Designing a nanobody against a chalcone isomerase domain protein

The target is a chalcone isomerase domain-containing protein from Alteromonadaceae, and the binder is a 120-residue nanobody.

Target sequence: MLNFLSFNAGAQVSPVALQAHFDAPALVGKARLKVIFWDIYDASLIAPQGTFEENKPFALELKYLRDFKGKEIASRSVDEMRDLGMNDEVKLAKWYQEMQDIFPNVKEGEMITGVVDAENVSHFYLNETPLGKVHDKEFSIWFFDIWLSEETSEPEMRRQLLGLVK

Starting nanobody: QLQLVETGGGLVKPGGSLRLSCVVSGFTVGDYFMAWVRQAPGKELEWVSDITGPGAKTYYADSVKGRFTISTDNAKNTLYLQMSSLKPEDTAVYYCARRNIISSSRHNYWGQGTQVTVSS

Computed backbone of the complex, before any changes:
């Protein structure tokens, strides 16, 4: 199959790095988060053969269009998981601390990539550099459900990421 | 509770200056994406300026560039907008905002606004 991941207009985790986690990584879809006047990030969903499936590995790449503190990224991620229905505050506090330890400050043009492997471990990268991992299946589900759940606060973005647009 | 309270608006002559303040509580102002947005009577919201990131990088709408300055003071937990060379078209209600960086529809906070009127 032809691989169309060659659109490298910035710091992106290469298909070779993704191949350490799963075979034949290919784009499923992409979207931009826009908040009223602001473009915040470009998101790309990558999966084996470009097909996202429950219980298979995938990657979500977020290229930031503004500078943000890692603390803010972690704090807002917890808020979104809580809004999706995660109600165990002890686990949320643990996950907040893990994200705060992993997520750096980002500058415009930098990319954070989260990869869920076959063992449901989340691996994070800043551009090409490993940041750390969260070895918790429940985290991997709730965190990426921020974008991929049918209950997401961004249903159009979800459709675009999953390749469900015409 | 999260609160944003704008002050410092008023009536000023063309060419004059004002400093708007937005005192925040419930979070540290320098840790978040903060913005000034304005609305003239009968017009749509217009982005004015924002401040983001660890280096406090600042951005301005073309209509205010060189005349307005955005800043934060973490010790006072306050966002500022220093306005100079004011024009009648700067007349608006000015809002302080904290914007969500993950999702557009939730956890966006606004103040009540402060009126700025530029008139002879």
């Amino acid at each position: 199959m032809l691989n169309f991941l060659s659109f490298n207009a910035g710091a992106q985790v290469s298909p070779v790095a993704l191949q350490a986690h799963f075979d034949a990584p290919a784009l499923v879809g992409k979207a931009r988060l826009k908040v009223i006047f602001w473009d915040i990030y470009d998101a790309s969903l990558i999966a084996p053969q470009g097909t996202f499936e429950e219980n298979k590995p995938f990657a979500l790449e977020l290229k930031y269009l503004r500078d943000f503190k890692g603390k803010e990224i972690a704090s807002r991620s917890v808020d979104e998981m809580r809004d999706l229905g995660m109600n165990d505050e002890v686990k949320l506090a643990k996950w907040y601390q893990e994200m705060q330890d992993i997520f750096p400050n980002v500058k415009e043009g930098e990319m954070i990539t989260g990869v869920v492997d076959a063992e449901n471990v989340s691996h994070f990268y800043l551009n090409e550099t490993p940041l750390g991992k969260v070895h918790d299946k429940e985290f991997s589900i709730w965190f990426f459900d921020i974008w991929l759940s049918e209950e997401t606060s961004e249903p159009e973005m979800r459709r675009q990421l999953l390749g469900l647009v015409k | 509770q999260l609160q944003l309270v704008e002050t410092g608006g008023g009536l000023v002559k063309p060419g004059g200056s004002l400093r708007l303040s937005c005192v925040v509580s419930g979070f540290t102002v320098g840790d978040y994406f903060m913005a000034w947005v304005r609305q003239a009577p009968g017009k749509e919201l217009e982005w004015v300026s924002d401040i983001t990131g660890p280096g406090a990088k600042t951005y301005y709408a073309d209509s205010v560039k060189g005349r307005f300055t955005i800043s934060t003071d973490n010790a006072k937990n306050t966002l500022y907008l220093q306005m100079s060379s004011l024009k009648p078209e700067d007349t608006a209600v000015y809002y302080c905002a904290r914007r969500n960086i993950i999702s557009s529809s939730r956890h966006n906070y606004w103040g009540q606004g402060t009126q700025v009127t530029v008139s002879s």

The target site includes a hydrophobic patch (V35 to W38), a charged loop (R66 to K69), a helix bearing E72, R76 and E80, and loops around E108 and S153. Numbering runs sequentially along each chain, not by an antibody scheme, and every swap is in the binder. All structures and effects here are predicted; none comes from measurement.

1. Binder T52 hydrogen-bonds to the target's D67 backbone, while binder R106 touches target S153 and forms a salt bridge with D83. Is the T52S/R106T variant a weaker or stronger partner than the starting design? Result: Stronger, by prediction, so it becomes the current lead. S52 keeps the bond and meets target F68; T106 trades the salt bridge for a hydrogen bond to target E80. Either smaller side chain may fit better.

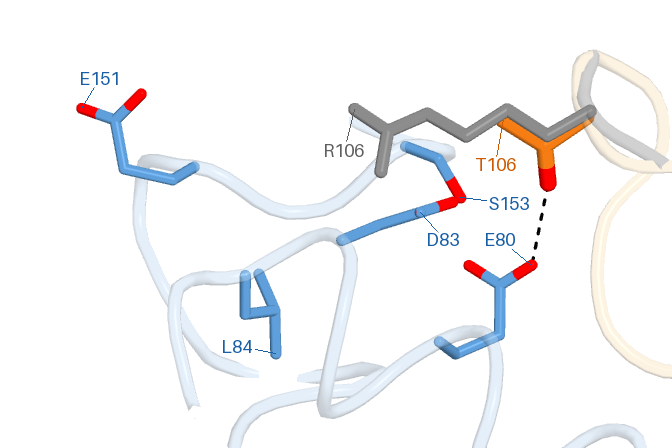
R106T near target E80, D83 and S153, with the old side chain gray, the new one orange and target residues blue. Here and below, any dashes link polar atoms that lie close in one sampled model; the text counts only contacts that most of the models share.

2. Binder S52 sits against target D67 and F68, and binder S105 bonds to the target's S153 backbone. What do S52K and S105T do to target engagement? Result: Far weaker engagement is predicted, and the lead stands. The variant cannot be placed reliably, so contacts offer no explanation. Lysine may be too long to sit beside the target backbone.

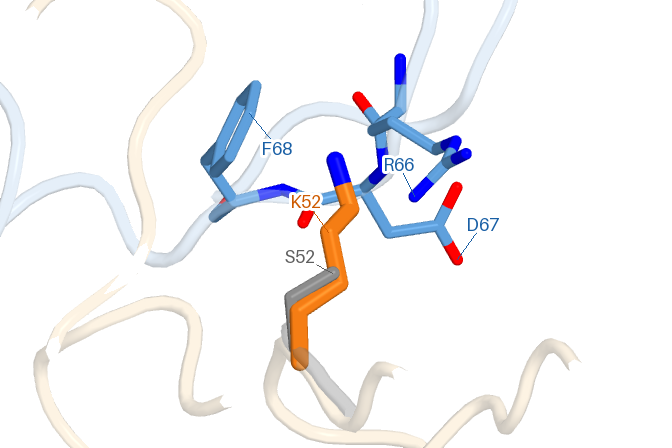
S52K laid onto the earlier design's pose, beside target R66, D67 and F68.

3. Binder I101 contacts target F68, E72 and I73. Binder I102 contacts target R76, E80 and W147, and its backbone bonds to Y41. Which binds more strongly, I101L/I102L or the current lead? Result: The lead, as modelled. L101 adds target R76, while L102 gains target S77 but loses Y41 and W147. Isoleucine's branching may suit this surface better.

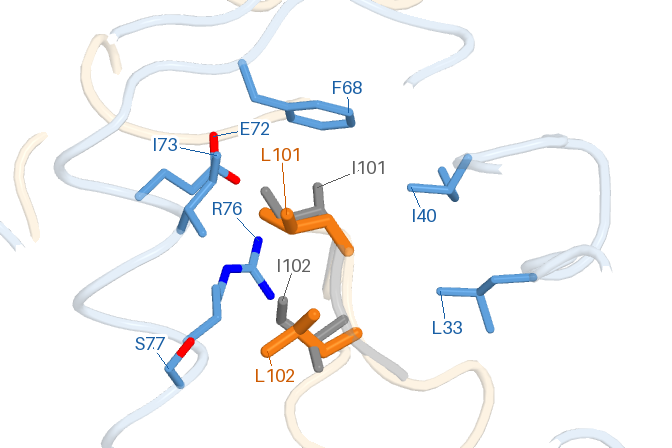
I101L and I102L among target F68, E72, I73, R76 and S77.

4. Binder S52 and S105 bond to the target backbone at D67 and S153, respectively. Is S52R/S105H a weaker or stronger partner? Result: Much weaker, by prediction, and both swaps are dropped. No dependable binding geometry emerges. As with lysine, a long cation at 52 may crowd the loop or repel target R66, although position 105 also changes.

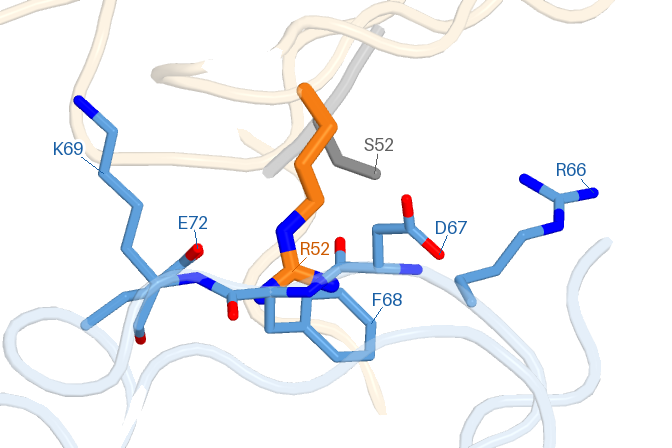
S52R laid onto the earlier design's pose, near target R66, D67, F68 and K69.

5. Binder R99 rests on target W38, while binder H107 touches target D79 and hydrogen-bonds to D83. How do R99L and H107K affect engagement? Result: Stronger engagement is expected, making this the current lead. L99 keeps the W38 contact, and binder K107 forms a salt bridge with D83. Removing a charge beside the hydrophobic patch may help, as may the new ion pair, despite hydrogen bonds lost nearby.

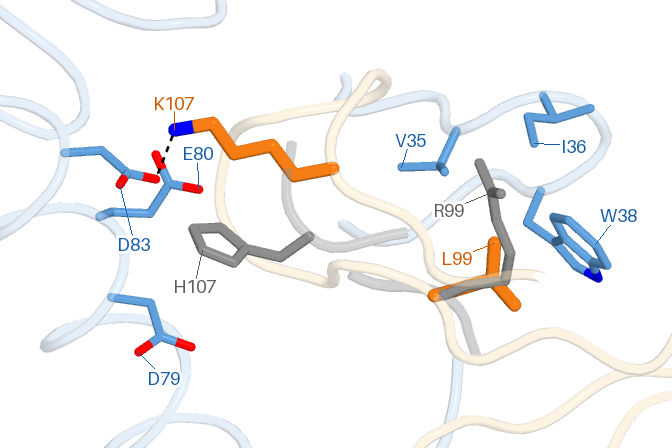
R99L and H107K with target W38, D79 and D83.

6. Binder L99 lies against target W38. Does L99I or the current lead bind more strongly? Result: The variant is predicted to, and takes the lead. I99 reaches target V35 as well as W38. This lone swap earns the credit, probably because branching nearer the backbone fits the hydrophobic patch more closely.

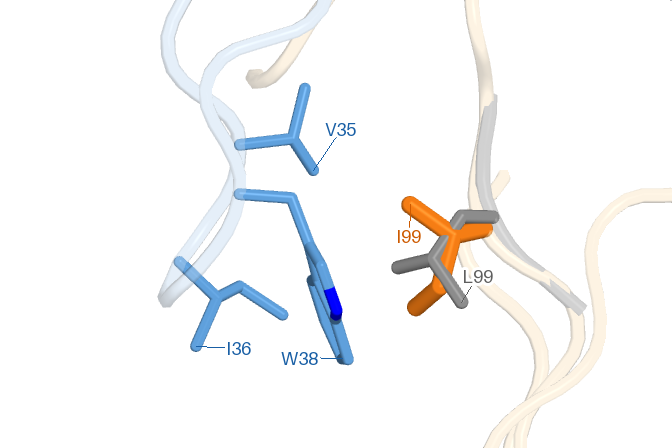
L99I beside target V35, I36 and W38.

7. Binder N100 hydrogen-bonds to target E80, and binder I101 contacts target F68, E72 and I73. Is N100D/I101V a weaker or stronger partner? Result: Neither, as computed, so the lead stays. D100 pairs with target R76 but puts negative charge near E80, effects that may cancel. V101 keeps the old contacts and adds R76.

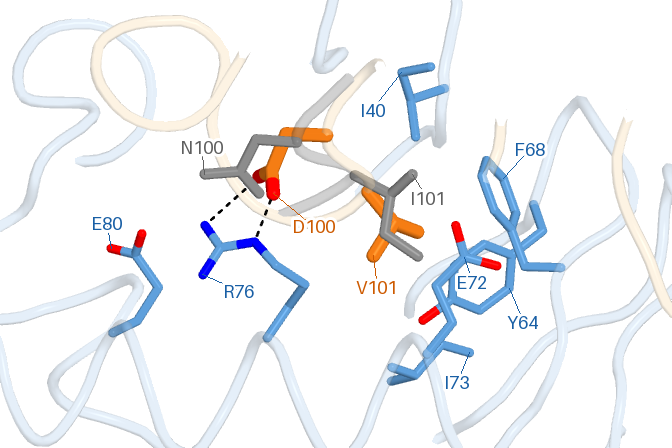
N100D and I101V near target F68, I73, R76 and E80.

8. Binder Y32 touches target E72 and hydrogen-bonds to S75; binder N100 bonds to target E80. What follows for engagement from Y32R and N100W? Result: A large weakening is predicted, and neither is kept. R32 loses the S75 bond and approaches the target's positive R76, while W100 lies against target R76, D79 and E80. Repulsion, excess bulk or both may be responsible.

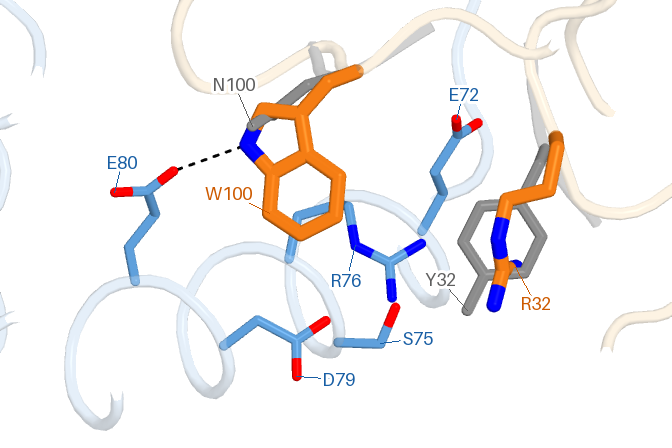
Y32R and N100W along target E72, S75, R76, D79 and E80.

9. Binder D31 forms salt bridges with target K69 and K71. How does D31S rank against the current lead? Result: The lead binds more strongly in the model. S31 only grazes target K69 and E72. With nothing else swapped, the lost attraction to the lysines is the likely cause.

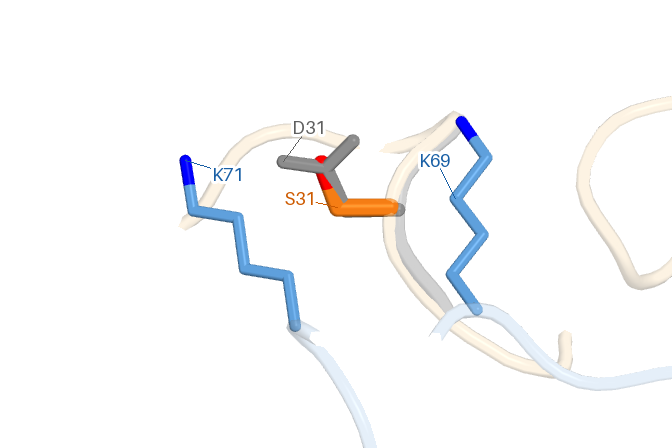
D31S beside target K69 and K71.

10. The binder's G30 backbone bonds to target K69, and its D31 pairs with target K69 and K71. Binder D50 bonds to target W38 and pairs with R66. Is G30L/D31N/D50G a weaker or stronger partner? Result: Weaker, by prediction, so it is set aside. L30 keeps the backbone bond, N31 makes only a hydrogen bond to K69, and G50 has no lasting contact. Removing the acids probably matters, though their shares cannot be separated.

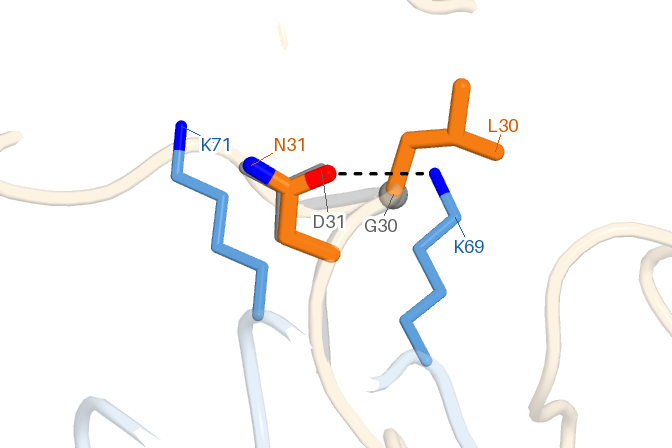
G30L and D31N near target K69 and K71.

11. Binder Y59 rests on target R66 and hydrogen-bonds to E108; binder S105 now just brushes target S153 and E154. What do Y59Q and S105Y do to engagement? Result: Little change is expected, and the lead remains. Q59 scarcely reaches R66, whereas Y105 settles against S153 and bonds through its backbone to E154. A gain may offset a loss, or both may be minor.

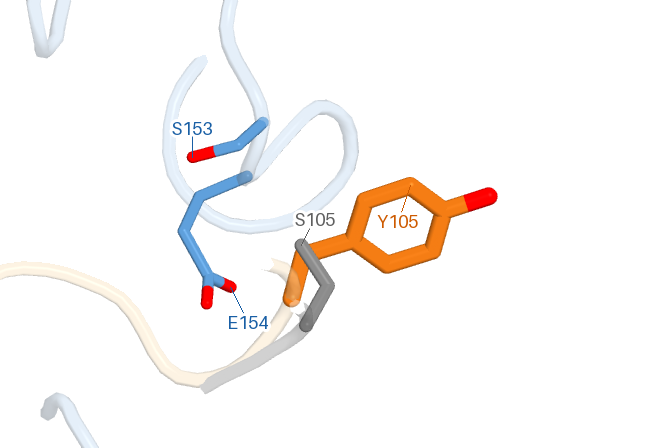
S105Y with target S153 and E154.

12. Binder G55 has no stable contact, binder T106 skims target E80 and D83, and binder K107 pairs with D83. Which binds more strongly, G55D/T106G/K107G or the current lead? Result: The variant is computed to be stronger and becomes the lead. D55 forms a salt bridge with the target's own K107. Both glycines merely brush target R76, to which binder N100 gains a hydrogen bond. The new ion pair or a more adaptable CDR3 loop may outweigh losing D83.

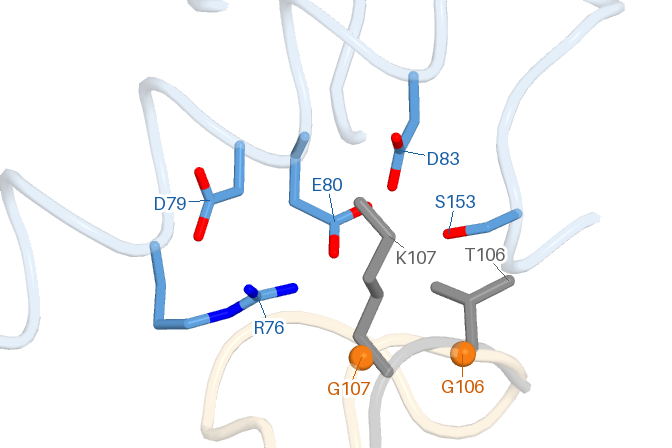
T106G and K107G near target R76, E80 and D83.

13. Binder S52 bonds to the target's D67 backbone, and binder S105 again bonds to that of S153. Is S52R/S105D a weaker or stronger partner? Result: Weaker, as modelled; the lead holds. R52 lies against like-charged target R66, and D105 only grazes target E154. Binder D50 loses its R66 salt bridge and binder G53 its D67 bond, suggesting that arginine disturbs its neighbors too.

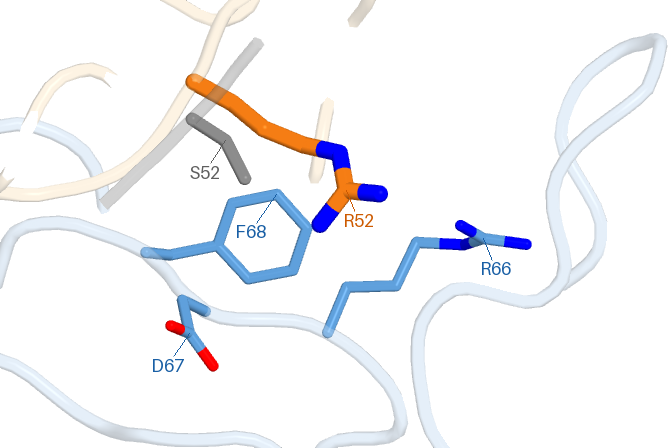
S52R beside target R66, D67 and F68.

14. Binder Y59 contacts target R66 and E108, while binder G106 hardly meets target R76. How do Y59R and G106D affect engagement? Result: Essentially no change is predicted, so the lead is kept. R59 sits against positive R66, and D106 nears the target's negative D83. The contacts do not explain why these like charges are tolerated.

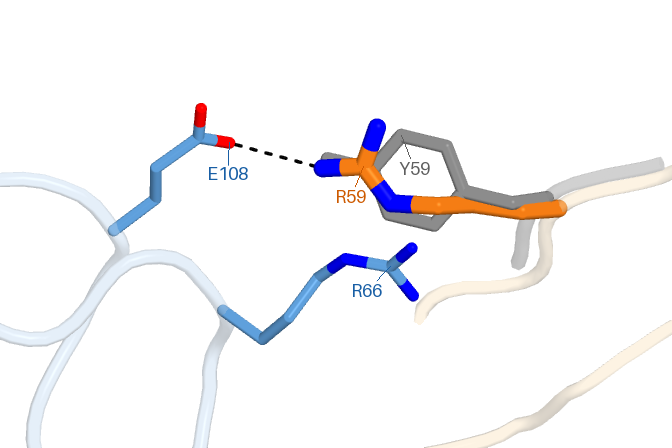
Y59R with target R66 and E108.

15. Binder F33 contacts target W38, R66 and F68, and binder I99 spans target V35 and W38. Does F33L/I99L or the current lead bind more strongly? Result: The lead, by prediction. L33 keeps F68 but loses W38 and R66, and L99 loses V35. Reversing the helpful L99I swap could explain the drop, so the ring's own contribution is uncertain.

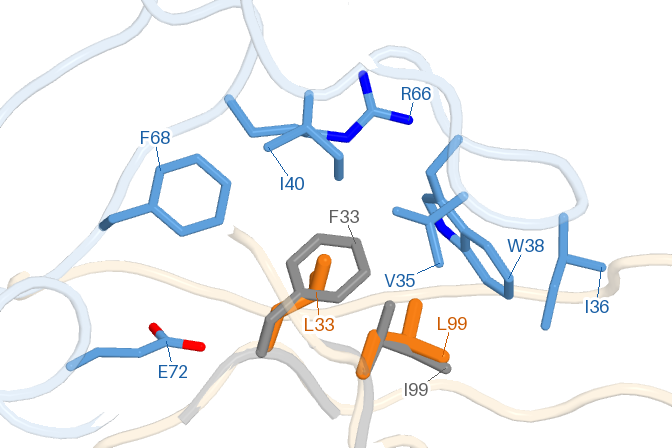
F33L and I99L among target V35, W38, R66 and F68.

The best design is variant 12, carrying T52S, G55D, R99I, R106G and H107G. It is predicted to bind far better than the start, with a confidently modelled interface.

Final sequence: QLQLVETGGGLVKPGGSLRLSCVVSGFTVGDYFMAWVRQAPGKELEWVSDISGPDAKTYYADSVKGRFTISTDNAKNTLYLQMSSLKPEDTAVYYCARINIISSSGGNYWGQGTQVTVSS

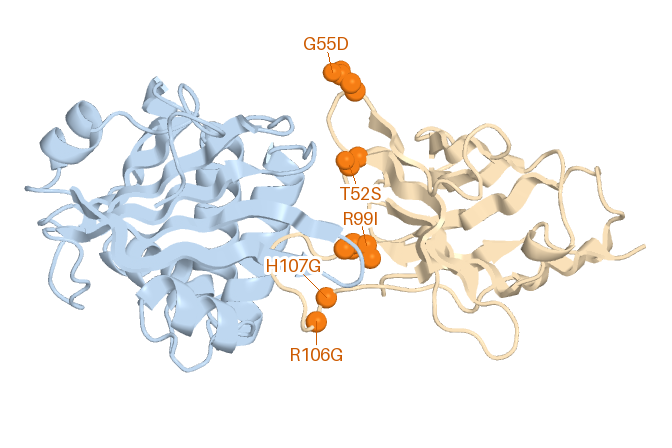
The final complex, with the target pale blue, the binder pale orange and side chains that differ from the start as orange spheres.

The predictions favor well-fitted hydrophobic side chains surrounded by complementary charges. Binder F33, W47 and I99 cover target W38, with isoleucine preferred over leucine at 99. Binder I101 and I102 lie along the target helix. An acid is favored at binder position 31, facing target K69 and K71. Acids at 50 and 55, facing target R66 and K107, also look useful, though neither is tested alone. Position 52 appears to want a small hydroxyl side chain, while 59 and 106 seem more forgiving.

The predictions argue against neutralizing binder D31 and, on evidence from combined swaps, against lysine or arginine at 52, leucines at both 101 and 102, and arginine at 32 together with tryptophan at 100.